# Refining a minibinder against an invasion associated locus B protein

A lone tryptophan marks the site considered here, set in a strand among threonines and cysteines and flanked by loops. It belongs to an invasion associated locus B family protein from Paracoccaceae, and the sequence shown may be just one domain. Every structure here was computed, and every statement about binding is a prediction drawn from a modelled interface, with nothing measured.

Target sequence: MRALALFLLAAPAWAETPQQTTATYDNWTVVCQGPACEAVTRLNVKGQDGQLRPLLSMSFASGQSLRLQLPLGVDLTAAPEVRTDPPTALRWKTCVAAGCLAEAVLEPATVKQMTAKLEEVVVRFVALGPEAGKTIEVPVSLKGFGDAVKSLK

Starting binder, a helical miniprotein of 92 residues: SEEENNDILYLAKQQLEYLKEDDDDAEFELYVLISIYENLKKIADSDDEEAKDFLKDIKAFAAKKIAEYEKEGKEEIVKSAKEKFKELGLEL

The predicted pose of the binder on its target:
Amino acid sequence: MRALALFLLAAPAWAETPQQTTATYDNWTVVCQGPACEAVTRLNVKGQDGQLRPLLSMSFASGQSLRLQLPLGVDLTAAPEVRTDPPTALRWKTCVAAGCLAEAVLEPATVKQMTAKLEEVVVRFVALGPEAGKTIEVPVSLKGFGDAVKSLK
Amino acid sequence: SEEENNDILYLAKQQLEYLKEDDDDAEFELYVLISIYENLKKIADSDDEEAKDFLKDIKAFAAKKIAEYEKEGKEEIVKSAKEKFKELGLEL
């Protein structure tokens, strides 16, 4: 018997990517990549062809980190906002193929407002291009957000 | 501030690199190019050489894509994009 058979049986288990798990709470889904979990909601719009296209994604992670993914072609000189009371301004961090990402670390009182008091928040950003300078306001449901955040522990 | 402008320049460059790598719908590509140019105009009233070099890259890429789409017969999209660039001070 050749030693090559033992080599072929040693297929690397270490080549596995972390398993992704999900749990859905109304409009919010907890997505985990191994130990790293976040609560996510995604909104689409219907295009002229009747197809759904991504508009935004909002996610919340441990450490009270809020992230928005907004379309390419936004006004980068205007910080996007999540209209809590007071409003939460986010900071642009990076752009990827799927969009431009903005982040903020939320105050504990803001997290409590979102989990216990608000049924929705308005995301506000400025779009450029054909309708340059147009302020876009998108209502985002917080239904299920409180339960999703509790599960991040 | 200058740090915020540098962040915006970096983000605009990321968007251009993704447009160069991906073959997106012509209308979307031109929309994003217009927005990149507009973002840069809002911050490029200084003598920043990196911003000036990037503006040259944007102008060159936009001219290339408009010529390409003209050859493909996409006249309405090209006309709209040229009008928008002209409003922003760029003749193509």
């Amino acid at each position: 018997m050749r030693a090559l058979a033992l080599f072929l049986l040693a297929a690397p288990a270490w080549a596995e990517t972390p398993q992704q798990t999900t749990a859905t709470y109304d409009n919010w889904t907890v997505v985990c990549q191994g130990p790293a979990c976040e609560a996510v909601t995604r909104l689409n719009v219907k295009g002229q062809d009747g197809q759904l296209r991504p508009l935004l994604s909002m996610s919340f992670a441990s450490g009270q980190s809020l992230r928005l993914q907004l379309p390419l072609g936004v006004d980068l000189t205007a910080a996007p906002e999540v209209r809590t009371d007071p409003p939460t301004a986010l900071r642009w961090k990076t752009c990827v193929a799927a969009g431009c990402l903005a982040e903020a670390v939320l105050e504990p009182a803001t997290v409590k407002q979102m989990t216990a008091k608000l049924e929705e928040v308005v995301v506000r950003f400025v779009a450029l291009g054909p309708e340059a300078g147009k302020t876009i306001e998108v209502p985002v449901s917080l239904k299920g957000f409180g339960d999703a955040v509790k599960s991040l522990k | 501030s200058e740090e915020e402008n540098n962040d915006i320049l970096y983000l605009a460059k990321q968007q251009l690199e993704y447009l160069k790598e991906d073959d997106d719908d012509a209308e979307f590509e031109l929309y994003v190019l217009i927005s990149i140019y507009e973002n840069l105009k809002k911050i490029a009233d200084s003598d920043d050489e990196e911003a000036k070099d990037f503006l040259k890259d944007i102008k060159a890429f936009a001219a290339k894509k408009i010529a390409e789409y003209e050859k493909e017969g996409k006249e309405e999209i090209v006309k709209s994009a040229k009008e928008k660039f002209k409003e922003l001070g760029l003749e193509l």

In the starting model, binder helix 1 lay against the target's W92 and the strand residues T94 to V96, and also reached the loop running from L72 to T77. Helix 2 met that same loop and another carrying L128 to P130. In each trial, a script applied mutations to the best design so far, called the incumbent.

## 1. Y31E

Binder Y31, on helix 2, hydrogen-bonded to the backbone of the target's G73 and L128 and rested against both, along with G129 and P130. With glutamate in its place, the design was expected to be a much weaker binder than the starting sequence, which stayed the incumbent.

The variant could not be placed reliably on the target, so its contacts are unknown. A negative charge is plausibly a poor substitute for a ring among backbone carbonyls and nonpolar side chains.

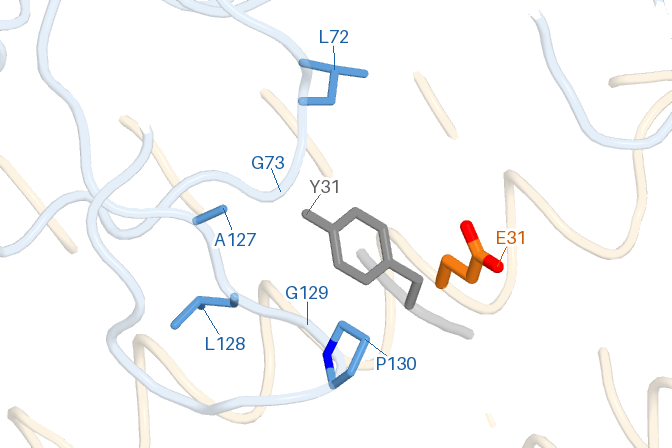
Y31E beside the target's G73 and L128 to P130, with the old side chain in gray, the new one in orange and target residues in blue. The close-ups each come from a single predicted structure, whose polar contacts are dashed; only those that persist from model to model count as bonds in the text.

## 2. F28Y+V32I

Both of these helix 2 residues leaned on the target's L72, and each mutation added a little bulk. The pair scored about level with the incumbent and was not kept.

I32 still met target L72, but Y28 only grazed it. Elsewhere, binder Y18 lost touch with target C95, and Y31 with target G73. Either these contacts mattered little or the two mutations offset each other.

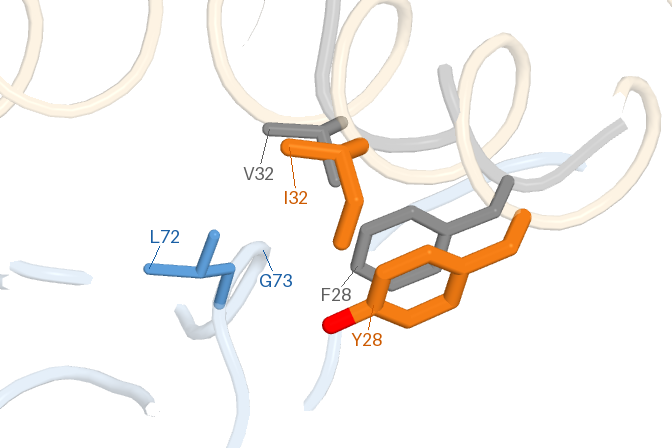
F28Y+V32I near the target's L72 and G73.

## 3. Y31I+N39R

This trial replaced the tyrosine spanning the target's G73 and L128 loops, together with binder N39, which hydrogen-bonded to the backbone of target V74 and L76 and lay against L76. The result scored below the incumbent.

I31 stayed against target L128, G129 and P130, while R39 formed a salt bridge with target D75 and touched T77. The backbone hydrogen bonds at both positions were gone, and binder Q15 shifted its own from target G73 to L72. The salt bridge apparently did not repay the losses, although the cost cannot be assigned to either mutation alone.

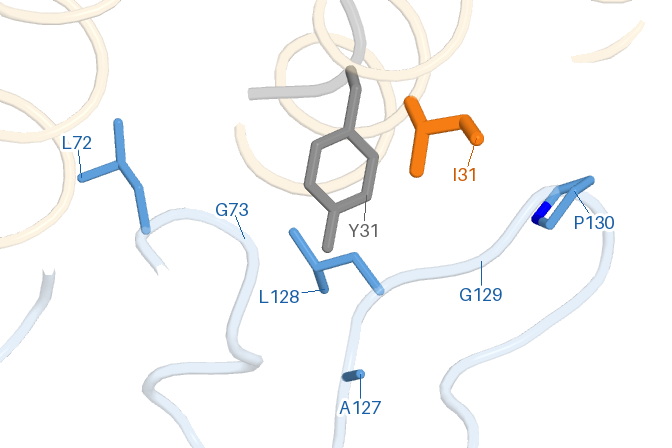
Y31I with the target's G73, L128, G129 and P130.

## 4. Y18F

On helix 1, binder Y18 covered the target's C95, V96 and A97. Removing its hydroxyl left predicted binding essentially unchanged, and the incumbent stayed.

F18 touched the same residues. The hydroxyl had made no hydrogen bond to the target, which probably explains why it was dispensable.

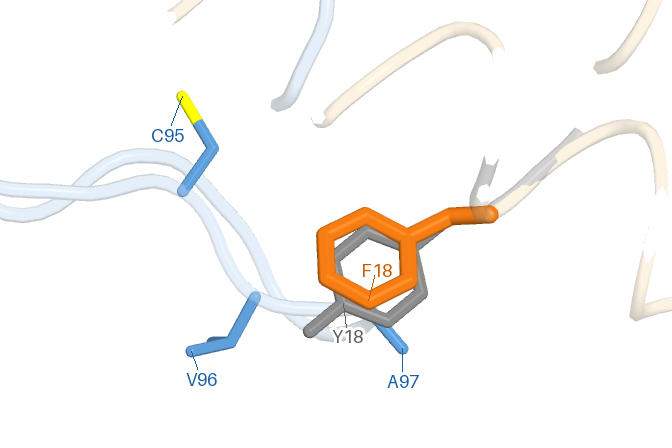
Y18F against the target's C95, V96 and A97.

## 5. K84E

Binder K84, on helix 4, only brushed the target's G129. Reversing its charge gave a design expected to be a weaker binder, and lysine was retained.

E84 did settle against target P130, so the contacts alone do not explain the drop. One possibility is that this loop, with its backbone carbonyls and the acidic E131, prefers a positive neighbour.

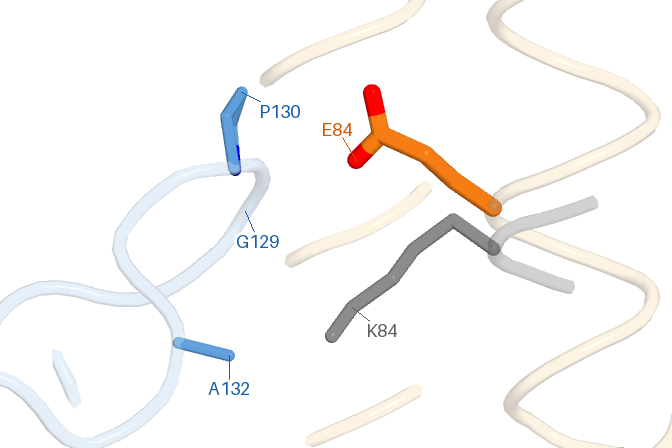
K84E near the target's G129, P130 and A132.

## 6. A12G

The methyl group of binder A12, in helix 1, made only glancing contact with the target's L76. The glycine variant scored below the incumbent.

G12 was just as marginal a contact, but binder Y18 moved off target C95 and V96 and toward L72. Glycine favors helices less than alanine does, so the mutation may have loosened the helix that presents several interface residues.

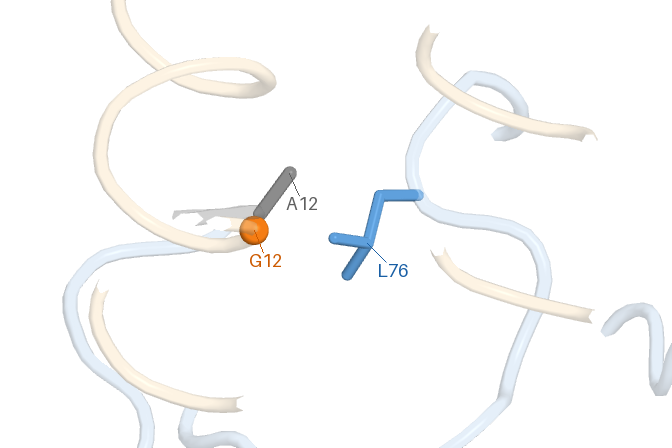
A12G next to the target's L76.

## 7. A12K+F28I

Here the small A12, at the fringe of target L76, became a long lysine, while F28 on target L72 became a branched isoleucine. Together they were expected to make a far weaker binder, and neither was carried forward.

The model gave no trustworthy arrangement of the complex. Lysine may have crowded a space suited to alanine, or isoleucine may have filled the ring's place badly; this pair cannot separate the two.

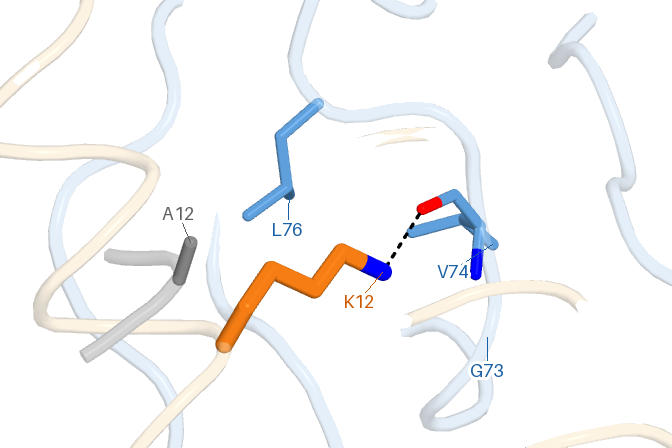
A12K near the target's G73, V74 and L76.

## 8. Y18A

This mutation removed the whole ring that lay across the target's C95 to A97. The design scored above the starting sequence and became the incumbent.

A18 touched only target V96, and binder Y31 lost its hydrogen bond and packing with target G73. Fewer contacts do not explain a gain. Since phenylalanine had behaved like tyrosine, one inference is that a ring here slightly obstructed the way the helix sat on the strand.

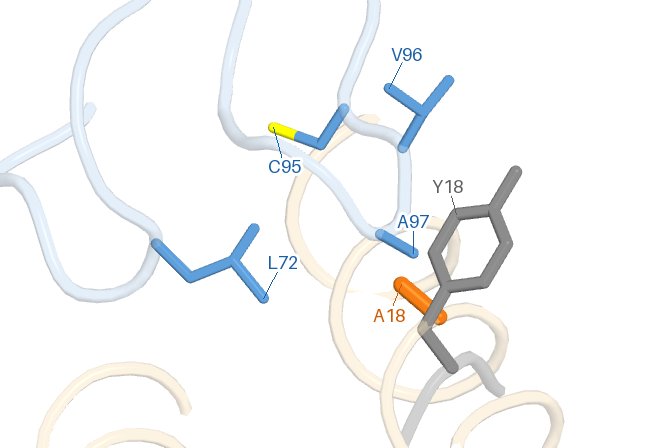
Y18A with the target's L72, C95, V96 and A97.

## 9. K42R

Binder K42, on helix 2, formed a salt bridge with the target's D75 and lay against T77. Arginine preserved the charge, yet the variant was expected to be a weaker binder than the Y18A incumbent and was dropped.

R42 kept the salt bridge but lost the contact with target T77. Its broad, flat tip may have fitted this spot less well than the slimmer lysine.

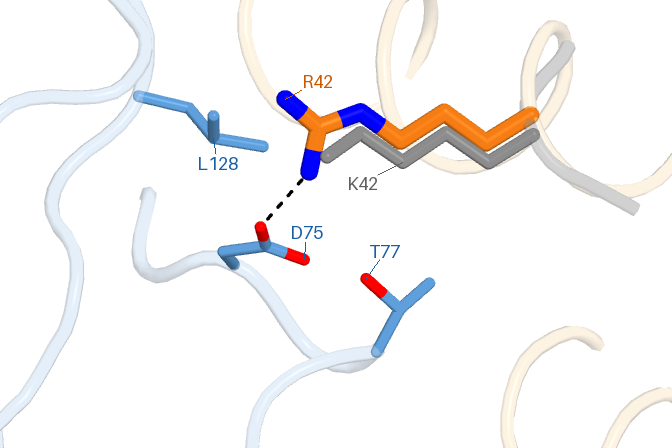
K42R beside the target's D75, T77 and L128.

## 10. V32I+N39M

Binder V32 rested on the target's L72, and N39 held the backbone of target V74 and L76. The double mutant fell far below the incumbent.

I32 stayed on target L72 and M39 on L76, but methionine could not reproduce the hydrogen bonds. Binder F28, E38 and K42 also lost their packing against target L72, L128 and T77, respectively. Because V32I had been tolerated in trial 2, N39M is the likelier cause, although it was never tested alone.

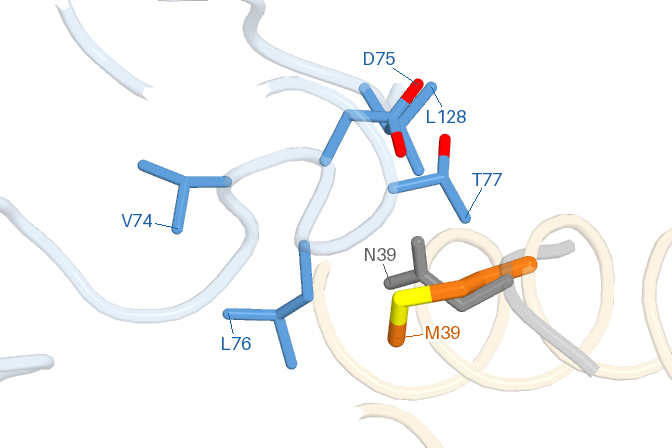
N39M against the target's loop from V74 to T77 and its L128.

## 11. Q15E+Y31H

Binder Q15, on helix 1, nestled among the target's L72, C95 and C100 and hydrogen-bonded to the backbone of G73. Y31 by now touched only target G129 and P130. The combination was expected to be a stronger binder and took over as the incumbent, with Y18A retained.

E15 reproduced the glutamine's contacts, including the hydrogen bond. H31 touched just target P130, and binder I34 came to rest on G129. The smaller ring may have let helix 2 settle against that loop, but the credit belongs to the pair.

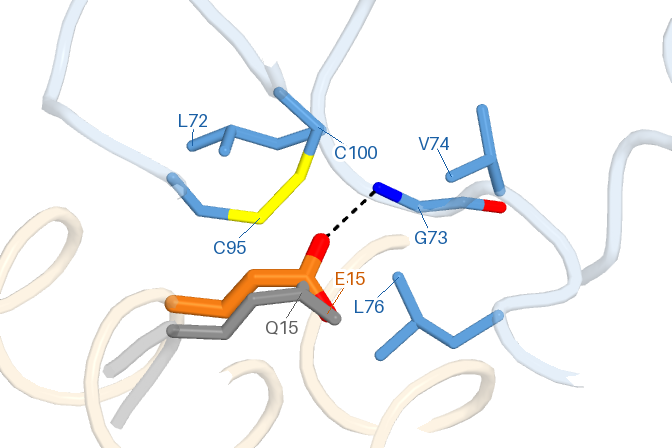
Q15E among the target's L72, G73, C95 and C100.

## 12. E15L

The newly installed E15 combined packing on target L72, C95 and C100 with a hydrogen bond to target G73. With leucine there, the design scored far below the incumbent, so glutamate stayed.

No dependable binding pose emerged. Leucine might seem suited to such nonpolar neighbours, but it cannot hydrogen-bond through its side chain. Both glutamine and glutamate had engaged the G73 backbone, suggesting that this polar anchor mattered.

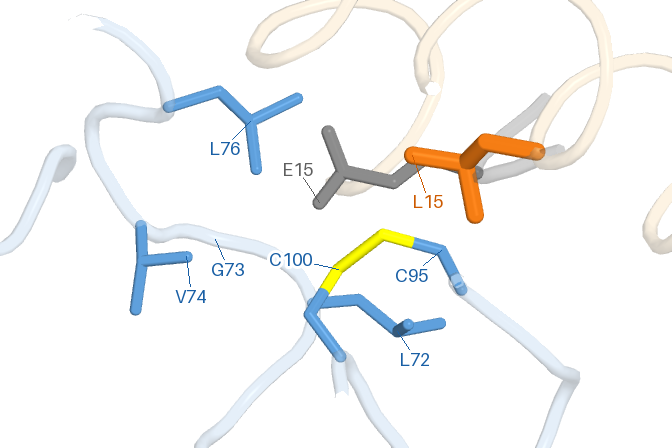
E15L with the target's L72, G73, C95 and C100.

## 13. D24F

Binder D24 sat in the loop between helices 1 and 2, without any lasting contact with the target. Phenylalanine there gave a design expected to be a stronger binder, which became the incumbent.

F24 reached the target's L72 and A97. Along helix 2, binder E38 gained a hydrogen bond to the backbone of target G129, and K42 added packing on target D75 and L128. The ring probably helped by covering nonpolar surface that aspartate had left unused.

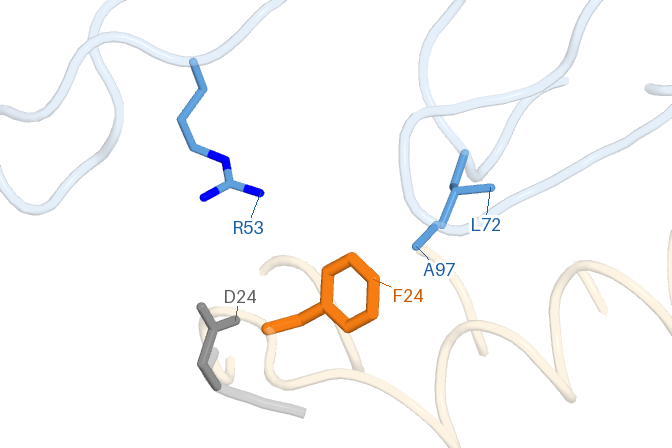
D24F near the target's R53, L72 and A97.

## 14. E4R

Near the start of helix 1, binder E4 had no persistent partner on the target. The arginine variant scored on a par with the incumbent and was not adopted.

R4 lay against target T77 and hydrogen-bonded to its backbone. At the rim of an interface, competition from water and the cost of ordering a long side chain may cancel such a gain.

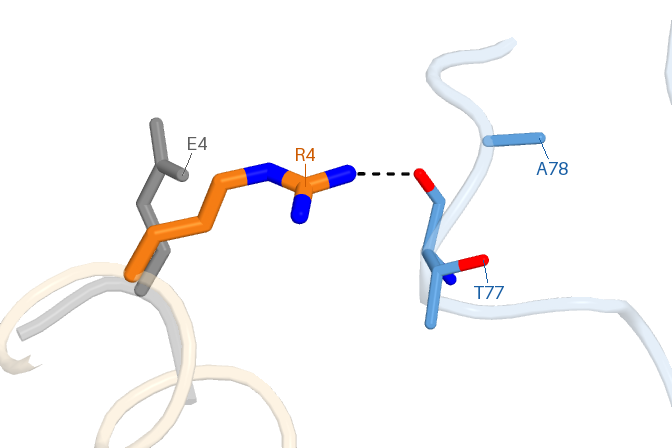
E4R beside the target's T77 and A78.

## 15. K84R

In the incumbent, binder K84 rested on the target's P130. Exchanging it for arginine made no clear difference to predicted binding, so lysine remained.

R84 hydrogen-bonded to the backbone of target G129 and E131 and touched P130 and E131. Meanwhile, the contacts that binder E38 and K42 had gained in trial 13 disappeared, so the changes may have balanced. With trial 5, this suggests that either positive residue suits the position better than glutamate.

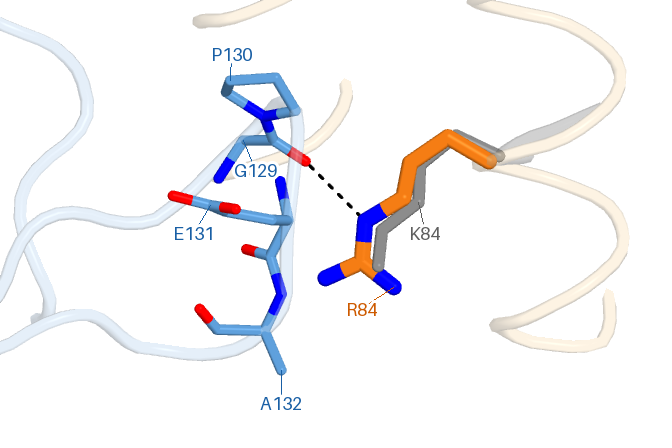
K84R along the target's loop from G129 to A132.

## What this target wants from a binder

The best design was that of trial 13, carrying Q15E+Y18A+D24F+Y31H. Its interface was modelled with confidence, and it was expected to be a much stronger binder than the starting design.

Final binder: SEEENNDILYLAKQELEALKEDDFDAEFELHVLISIYENLKKIADSDDEEAKDFLKDIKAFAAKKIAEYEKEGKEEIVKSAKEKFKELGLEL

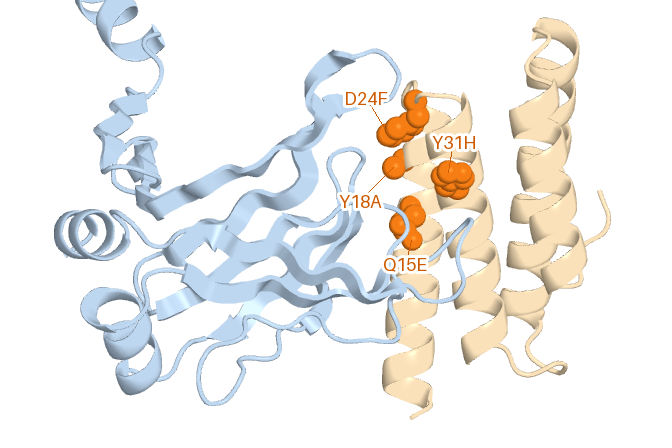
The final complex, with the target in pale blue, the binder in pale orange and the side chains that differ from the start as orange spheres.

On helix 1, the predictions favor a glutamate or glutamine at position 15 that can hydrogen-bond to the backbone of target G73, with alanine at 12 and 18. Binder I8 and L11 covered target L76, with L11 also reaching W92, and Q14 hydrogen-bonded to target T94 and C95. These three were never mutated, so their importance rests on contacts alone. In the following loop, phenylalanine at 24 is favored over aspartate for covering target L72 and A97.

On helix 2, the best model had histidine at 31 against target P130, a choice tested only alongside E15, and valine at 32 on target L72. The predictions favor keeping asparagine at 39 for the backbone of target V74 and L76, and lysine at 42 for target D75 and T77. On helix 4, they favor a positive side chain at 84.

They argue against glutamate at 31 or 84, leucine at 15, glycine at 12 and arginine at 42. Replacing N39, or combining A12K with F28I, also looks unfavorable, though that evidence comes only from paired mutations. Extra polar contacts at the rim, as arginine made at 4 and 84, brought no predicted gain.